Interviewer: The target is TsaE from Bacillota, a protein involved in making the tRNA modification threonylcarbamoyladenosine. Its site combines an exposed strand with neighbouring loops and helices. The binder is a 92-residue minibinder.

The target sequence is: MKIQIHSLAETQRFAQKMADLCRDKHVILCLDGDLGAGKTTWTQSFGKALGIQQVINSPTFTIMKSYTQGNGQPFYHIDAYRLEGIDQDLGFEDCFDEGICVIEWGNFIANQIPDDHISISIEEGIDEERTIEMTYTGSVSQTIVEAYND

The starting binder is: MRRQVDIDGGPLSITNAEAFRHRGEIPVTVRLKAPGAGPLIMEVTVEEQFRAAAREYLDNHLGAEYSDEDIQRMVDQAAAVVAELLEEAARQ

Computed backbone of the complex, before any changes:
Amino acid sequence: MKIQIHSLAETQRFAQKMADLCRDKHVILCLDGDLGAGKTTWTQSFGKALGIQQVINSPTFTIMKSYTQGNGQPFYHIDAYRLEGIDQDLGFEDCFDEGICVIEWGNFIANQIPDDHISISIEEGIDEERTIEMTYTGSVSQTIVEAYND
Amino acid sequence: MRRQVDIDGGPLSITNAEAFRHRGEIPVTVRLKAPGAGPLIMEVTVEEQFRAAAREYLDNHLGAEYSDEDIQRMVDQAAAVVAELLEEAARQ
């Protein structure tokens, strides 16, 4: 499905609605887009809506951070940008068994990502405008994505 | 294969794997894990990068159970292990 974003406020509303749909579920979300497309900004808004009190950021050298949602469930943020061309198992599988996982640059670790996941592609427009394409594989992800317009 | 080192027999474990990004630079990939929490995984070329991230991670996951002094001691101990790993990597 495609979603047109016209402002930062609309990006935040998209993130809030996704947080409401994902809350209390075991969900993996893969964010795609070029540098500057807004993947980390979206992740910050999404995590805040899930009740994460810490600032979610993606420092240059961090590959994975873990947080606690407002409901006590874990939240994992993976940025695989630094893993391009590196064939290394860093033990991500333990983090896919519960809670919510957001993966930036997932194509660099595609062989480690579970089949059931949501894919969110963010295409830059002018200023704060974005075009979102949201797809899924698997039944949990299907239920969430299909409920978005309900 | 990842190498695992327990810090002082305490609540932390560190595992490492070397990441080879450029021929002239050998960073160390470090997995820091507190009990009952998900890990911090990061690429380290300079110890100070690790200290800042480890302090934040431990505050977030252990700050309710441990004093600031205990948290800083854990950071110092973890950083000492990372420093040894960086020195070992530099000798390759």

How do they meet?

Designer: All structures and outcomes here are computed, not measured. The binder's fourth strand pairs with the target's strand around Ile63 and Met64, while its first helix lies near the target's Gln54, Lys65 and Ser66. Each step modifies the template, meaning the best design so far.

Interviewer: True or false: Glu43→Gln weakens predicted binding.

Designer: False, it is predicted to strengthen it, and we keep it. This fourth-strand residue retains its backbone hydrogen bond to the target's Phe61 but gives up packing and a salt bridge with Arg82. A neutral amide may be cheaper to shield from water than a charge.

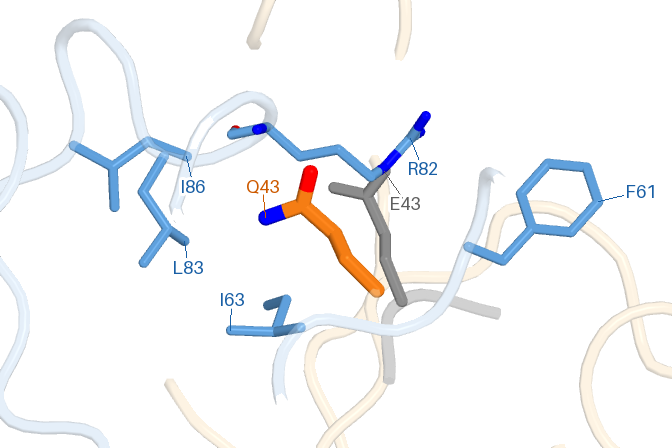
Glu43→Gln near the target's Phe61, Ile63 and Arg82, with the old side chain gray, the new one orange and target residues blue. Each close-up shows one of several predicted models, with close polar atoms joined by dashes; only those that persist from model to model count as bonds in the text.

Interviewer: Does Gln43→Arg bind more tightly or more loosely than the template?

Designer: More loosely, by prediction. Arginine adds packing against the target's Ile63, Arg82 and Ile86, plus a hydrogen bond to Arg82's backbone. Putting two positive charges together may outweigh those gains. Gln43 stays.

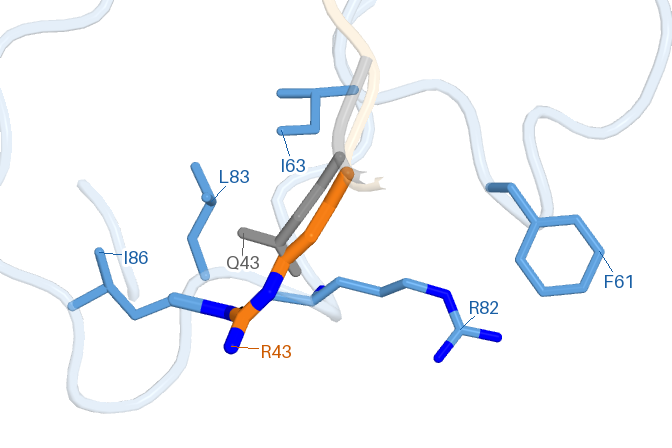
Gln43→Arg near the target's Ile63, Arg82 and Ile86.

Interviewer: What does Gly10→Leu/Phe20→Arg do to predicted binding?

Designer: Nothing. Loop position 10 has no lasting target contact either way. In the second strand, position 20 stops packing against the target's Ile86 and Gln88. That packing may be dispensable, or the substitutions may offset each other. The template is unchanged.

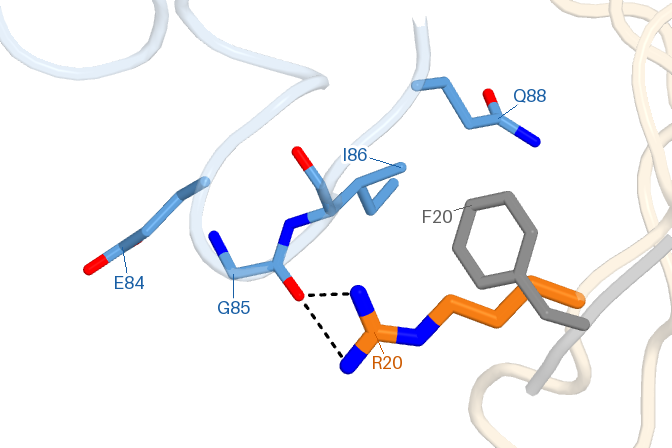
Phe20→Arg near the target's Ile86 and Gln88.

Interviewer: Is it correct that Asn16→Tyr outperforms the template?

Designer: Correct, it is predicted to, and it carries forward. Asparagine here in the second strand made no persistent contact. Tyrosine, with its ring and hydroxyl, packs against the target's Leu90 and hydrogen-bonds to Gln88. The binder's Arg31 and Gln43 also gain hydrogen bonds, to the target's Leu90 backbone and Arg82 respectively, although Glu18 loses its bond to Gln88.

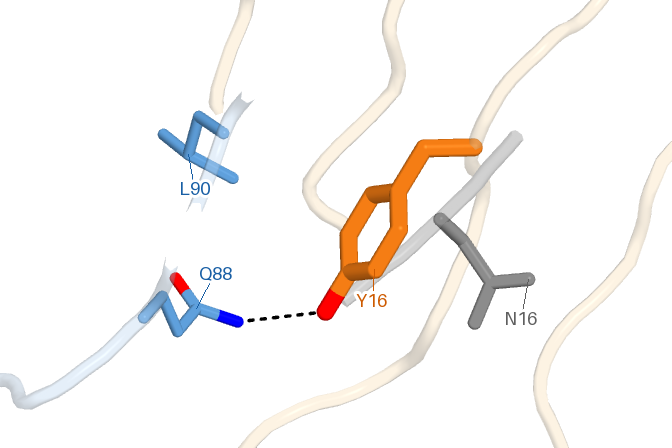
Asn16→Tyr beside the target's Gln88 and Leu90.

Interviewer: True or false: His22→Glu makes a weaker binder.

Designer: True in the predictions, so His22 stays. This second-strand histidine packs against the target's Ile86 and hydrogen-bonds to the backbone of Glu84. Glutamate does neither, perhaps repelled by Glu84. The binder's Arg23 also loses its salt bridge to Glu84, and Tyr16 loses its contacts.

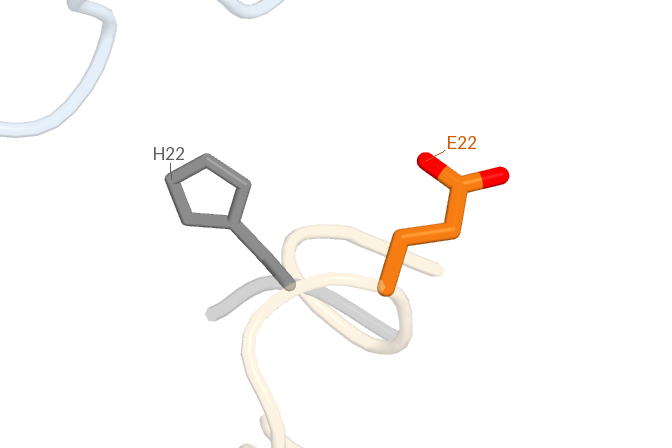
His22→Glu, with the old binder laid onto the new pose and no target residue close enough to draw.

Interviewer: Is Glu56→Tyr tighter or looser?

Designer: Far looser, as modelled, and we discard it. Glu56, in the first helix, forms a salt bridge with the target's Lys65, whereas tyrosine only grazes Gln54. The charge pair probably helps anchor the helix.

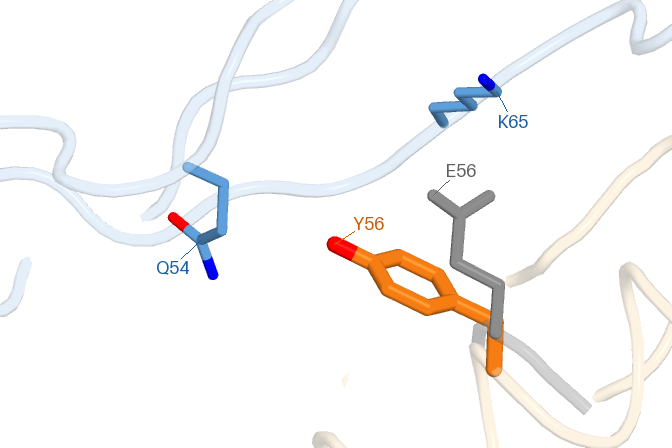
Glu56→Tyr near the target's Gln54 and Lys65.

Interviewer: Give me a verdict on the predicted effect of Phe20→Val/Pro39→Ala.

Designer: Decline. Valine trades Phe20's packing for a faint contact with the target's Gln88. Loop residue Pro39 nestles against the target's Met64 and Cys95 and makes a backbone hydrogen bond to Ser66, while alanine merely brushes that area. Tyr16 loses its contacts too. Smaller side chains may leave gaps, but neither substitution can be blamed alone, and neither is kept.

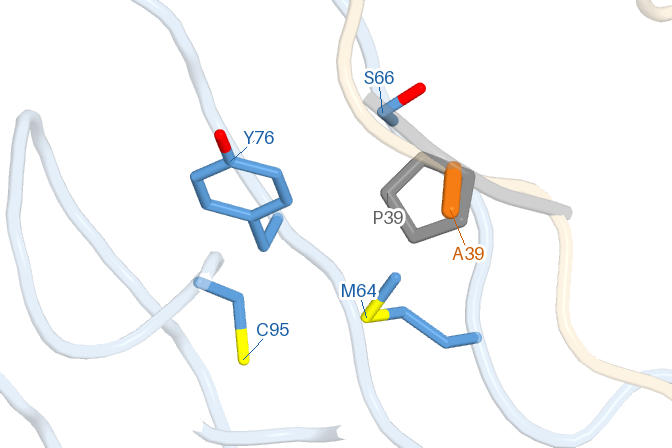
Pro39→Ala near the target's Met64, Ser66 and Cys95.

Interviewer: Would it be correct to say Phe20→Tyr/Ile41→Val beats the template?

Designer: No, it is predicted to underperform, so the template stands. Tyrosine preserves position 20's packing. In the fourth strand, valine keeps the backbone pairing and most of Ile41's packing but no longer reaches the target's Phe92. The shorter side chain is a plausible cause, though it is not tested alone.

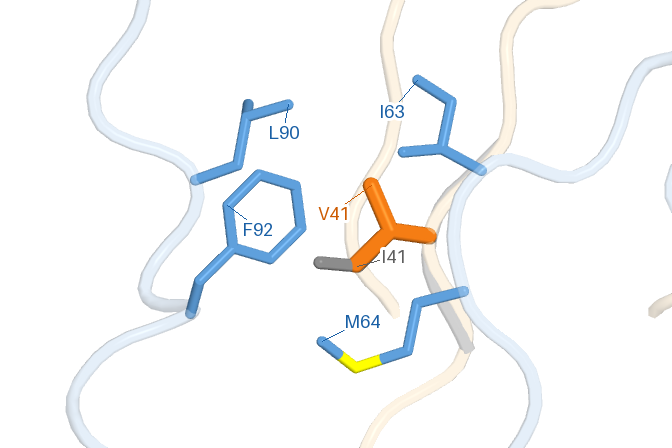
Ile41→Val among the target's Ile63, Met64, Leu90 and Phe92.

Interviewer: True or false: His61→Phe in the binder weakens binding.

Designer: False, predicted binding strengthens, and it joins the template. By now this first-helix histidine hardly meets the target's Ser66, whereas phenylalanine packs against it. A nonpolar ring may cover that surface better without needing a hydrogen-bond partner.

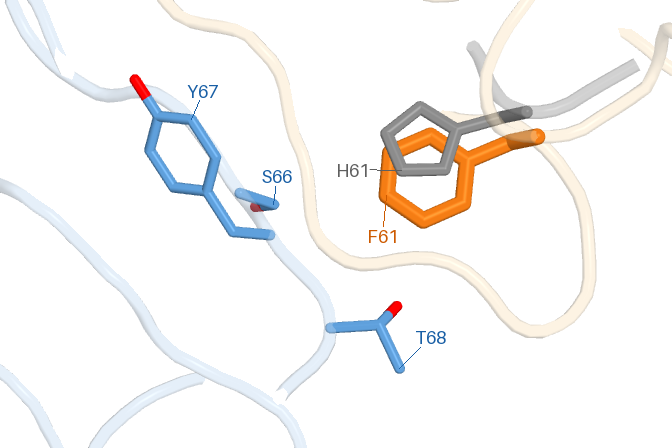
His61→Phe near the target's Ser66, Tyr67 and Thr68.

Interviewer: Does Pro35→Glu tighten or loosen binding?

Designer: It loosens predicted binding, so Pro35 remains. Neither residue at this loop position stays in contact with the target, leaving no direct explanation. Elsewhere, the binder's Phe61 gains packing with the target's Tyr67, while its Tyr16 and Val44 lose contacts. Proline's rigidity may help shape the loop.

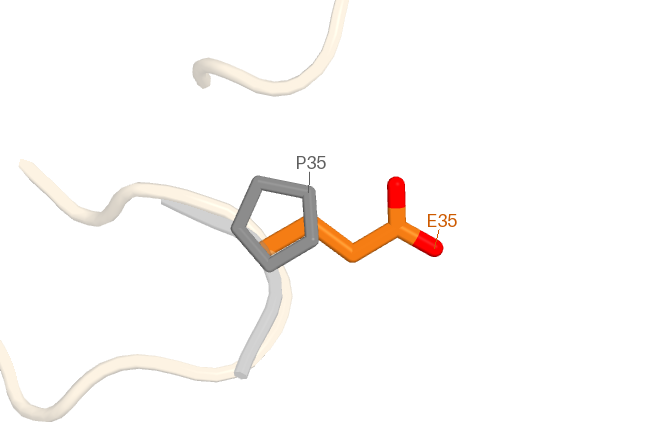
Pro35→Glu, with no target residue close enough to draw.

Interviewer: And a verdict on Gln43→Leu?

Designer: Decline, according to the predictions. The template's Gln43 now packs against the target's Ile63 and Arg82 and hydrogen-bonds to Arg82. Leucine packs against Ile63 and Leu83 but loses that bond and the backbone bond to the target's Phe61. The binder's Tyr16 and Ile41 also let go of the target's Leu90. We keep glutamine, whose neutral but polar character seems to suit this spot.

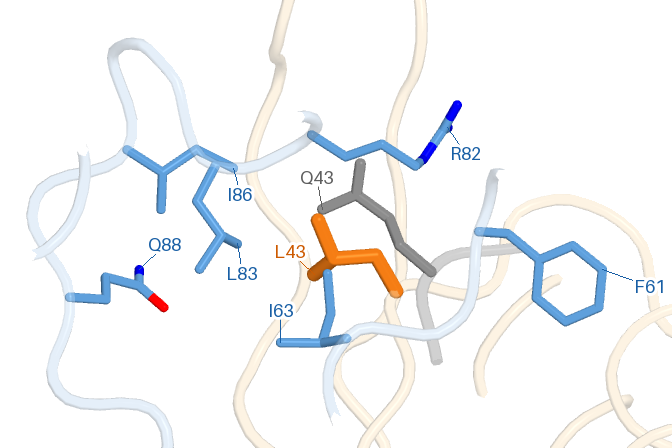
Gln43→Leu near the target's Phe61, Ile63, Arg82 and Leu83.

Interviewer: Is it correct that Arg23→Thr outperforms the template?

Designer: No, it is predicted to fall short and is dropped. Arg23 reaches from a loop to form a salt bridge with the target's Glu84, which short, neutral threonine cannot do. Neighbouring His22 also loses its packing against the target's Ile86, suggesting that the bridge steadies this edge.

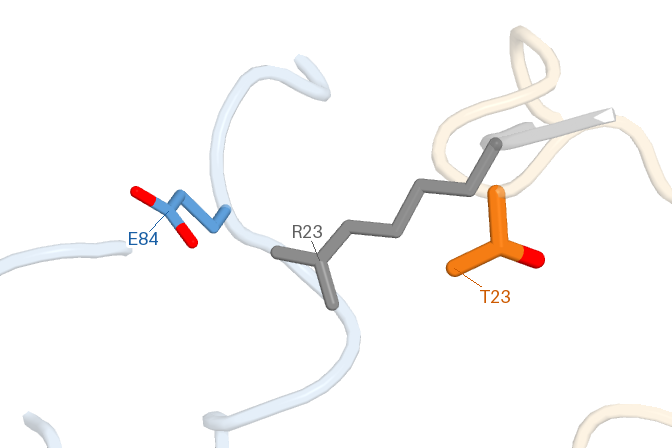
Arg23→Thr near the target's Glu84.

Interviewer: True or false: Pro27→Ala/Ala52→Glu weakens binding.

Designer: False, predicted binding is stronger, and both carry forward. Position 27 is in the third strand and 52 in the first helix. Neither holds a target contact before or after, and Tyr16 even loses its hydrogen bond to the target's Gln88. The contacts don't explain this gain, and neither substitution earns sole credit.

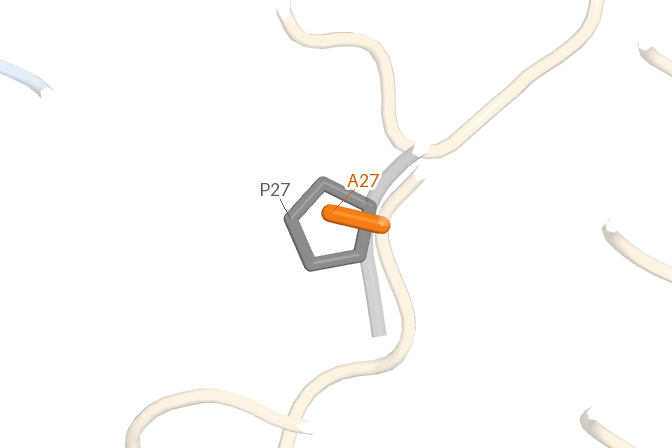
Pro27→Ala, with no target residue close enough to draw.

Interviewer: Is Val44→Ile tighter or looser than the template?

Designer: Neither, it is predicted to bind about as well. Both fourth-strand side chains rest against the target's Phe61, and the extra carbon apparently adds little. Val44 stays.

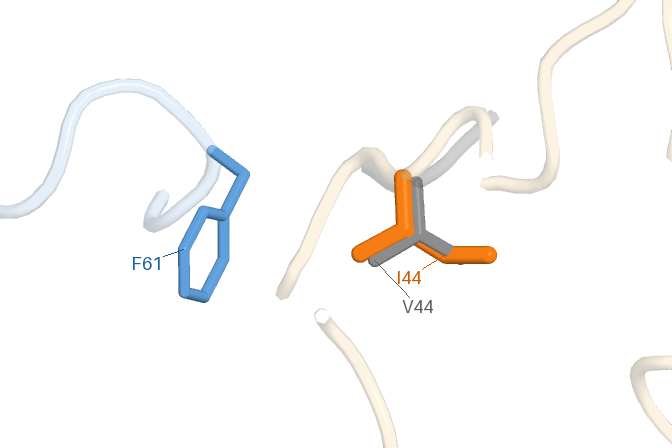
Val44→Ile beside the target's Phe61.

Interviewer: What verdict sums up the prediction for Tyr16→Asn/Asn60→Ser?

Designer: Decline. Returning to Asn16 removes the packing against the target's Leu90. In the first helix, shorter serine replaces Asn60's hydrogen bond to the target's Gln54 with a glancing contact. The binder's Thr29 and Arg31 lose contacts too. This fits tyrosine's earlier benefit, but serine's share is unknown. We keep neither substitution.

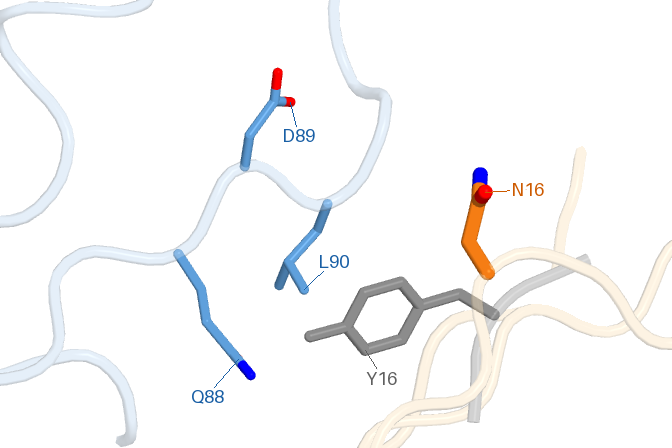
Tyr16→Asn near the target's Gln88, Asp89 and Leu90.

Interviewer: Is it correct that Gly38→Phe improves on the template?

Designer: No, it is predicted to bind far more weakly. This loop glycine only skims the target's Ser66 and Tyr76. Phenylalanine packs against both, plus Pro74, but the binder's Pro39 loses the target's Cys95, and the binder's Phe61 loses Ser66. The ring may crowd its neighbours, or the loop may need glycine's flexibility. Gly38 stays.

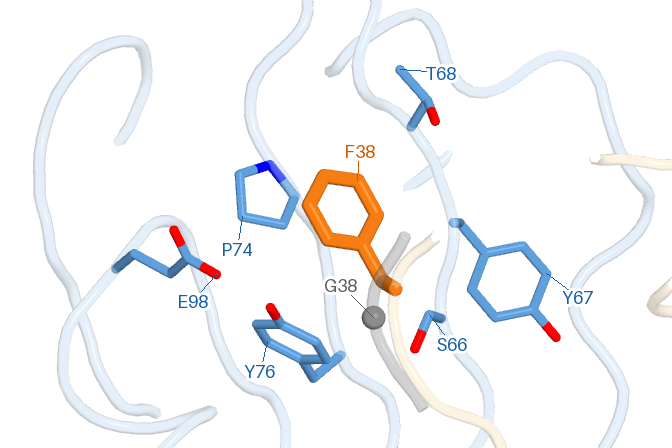
Gly38→Phe near the target's Ser66, Pro74 and Tyr76.

Interviewer: Which design is best overall?

Designer: The one carrying Asn16→Tyr/Pro27→Ala/Glu43→Gln/Ala52→Glu/His61→Phe. It is predicted to bind far better than the start, with a confidently modelled interface.

Its sequence is: MRRQVDIDGGPLSITYAEAFRHRGEIAVTVRLKAPGAGPLIMQVTVEEQFREAAREYLDNFLGAEYSDEDIQRMVDQAAAVVAELLEEAARQ

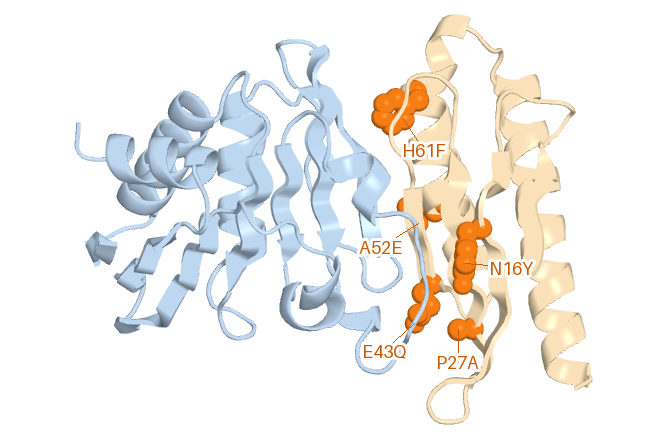
The final complex, with the target pale blue, the binder pale orange and side chains that differ from the start as orange spheres.

Interviewer: What does this target want from a binder?

Designer: The predictions favor a paired strand with hydrophobic packing around it. The binder's Ile41 meets the target's Ile63, Met64, Leu90 and Phe92, with Pro39 alongside and neutral, polar Gln43 facing the target's Arg82. Aromatic rings at binder positions 16 and 61 cover the target's Leu90 and Ser66.

Around that core, they favor Glu56 opposite the target's Lys65, and His22 and Arg23 beside its Glu84. The binder's Arg31 also pairs with the target's Asp94, though it is never varied.

They disfavor breaking the Lys65 or Glu84 salt bridges, a charge or leucine at binder position 43, glutamate at 22 or 35, and a bulky ring in place of Gly38, even though that ring adds contacts.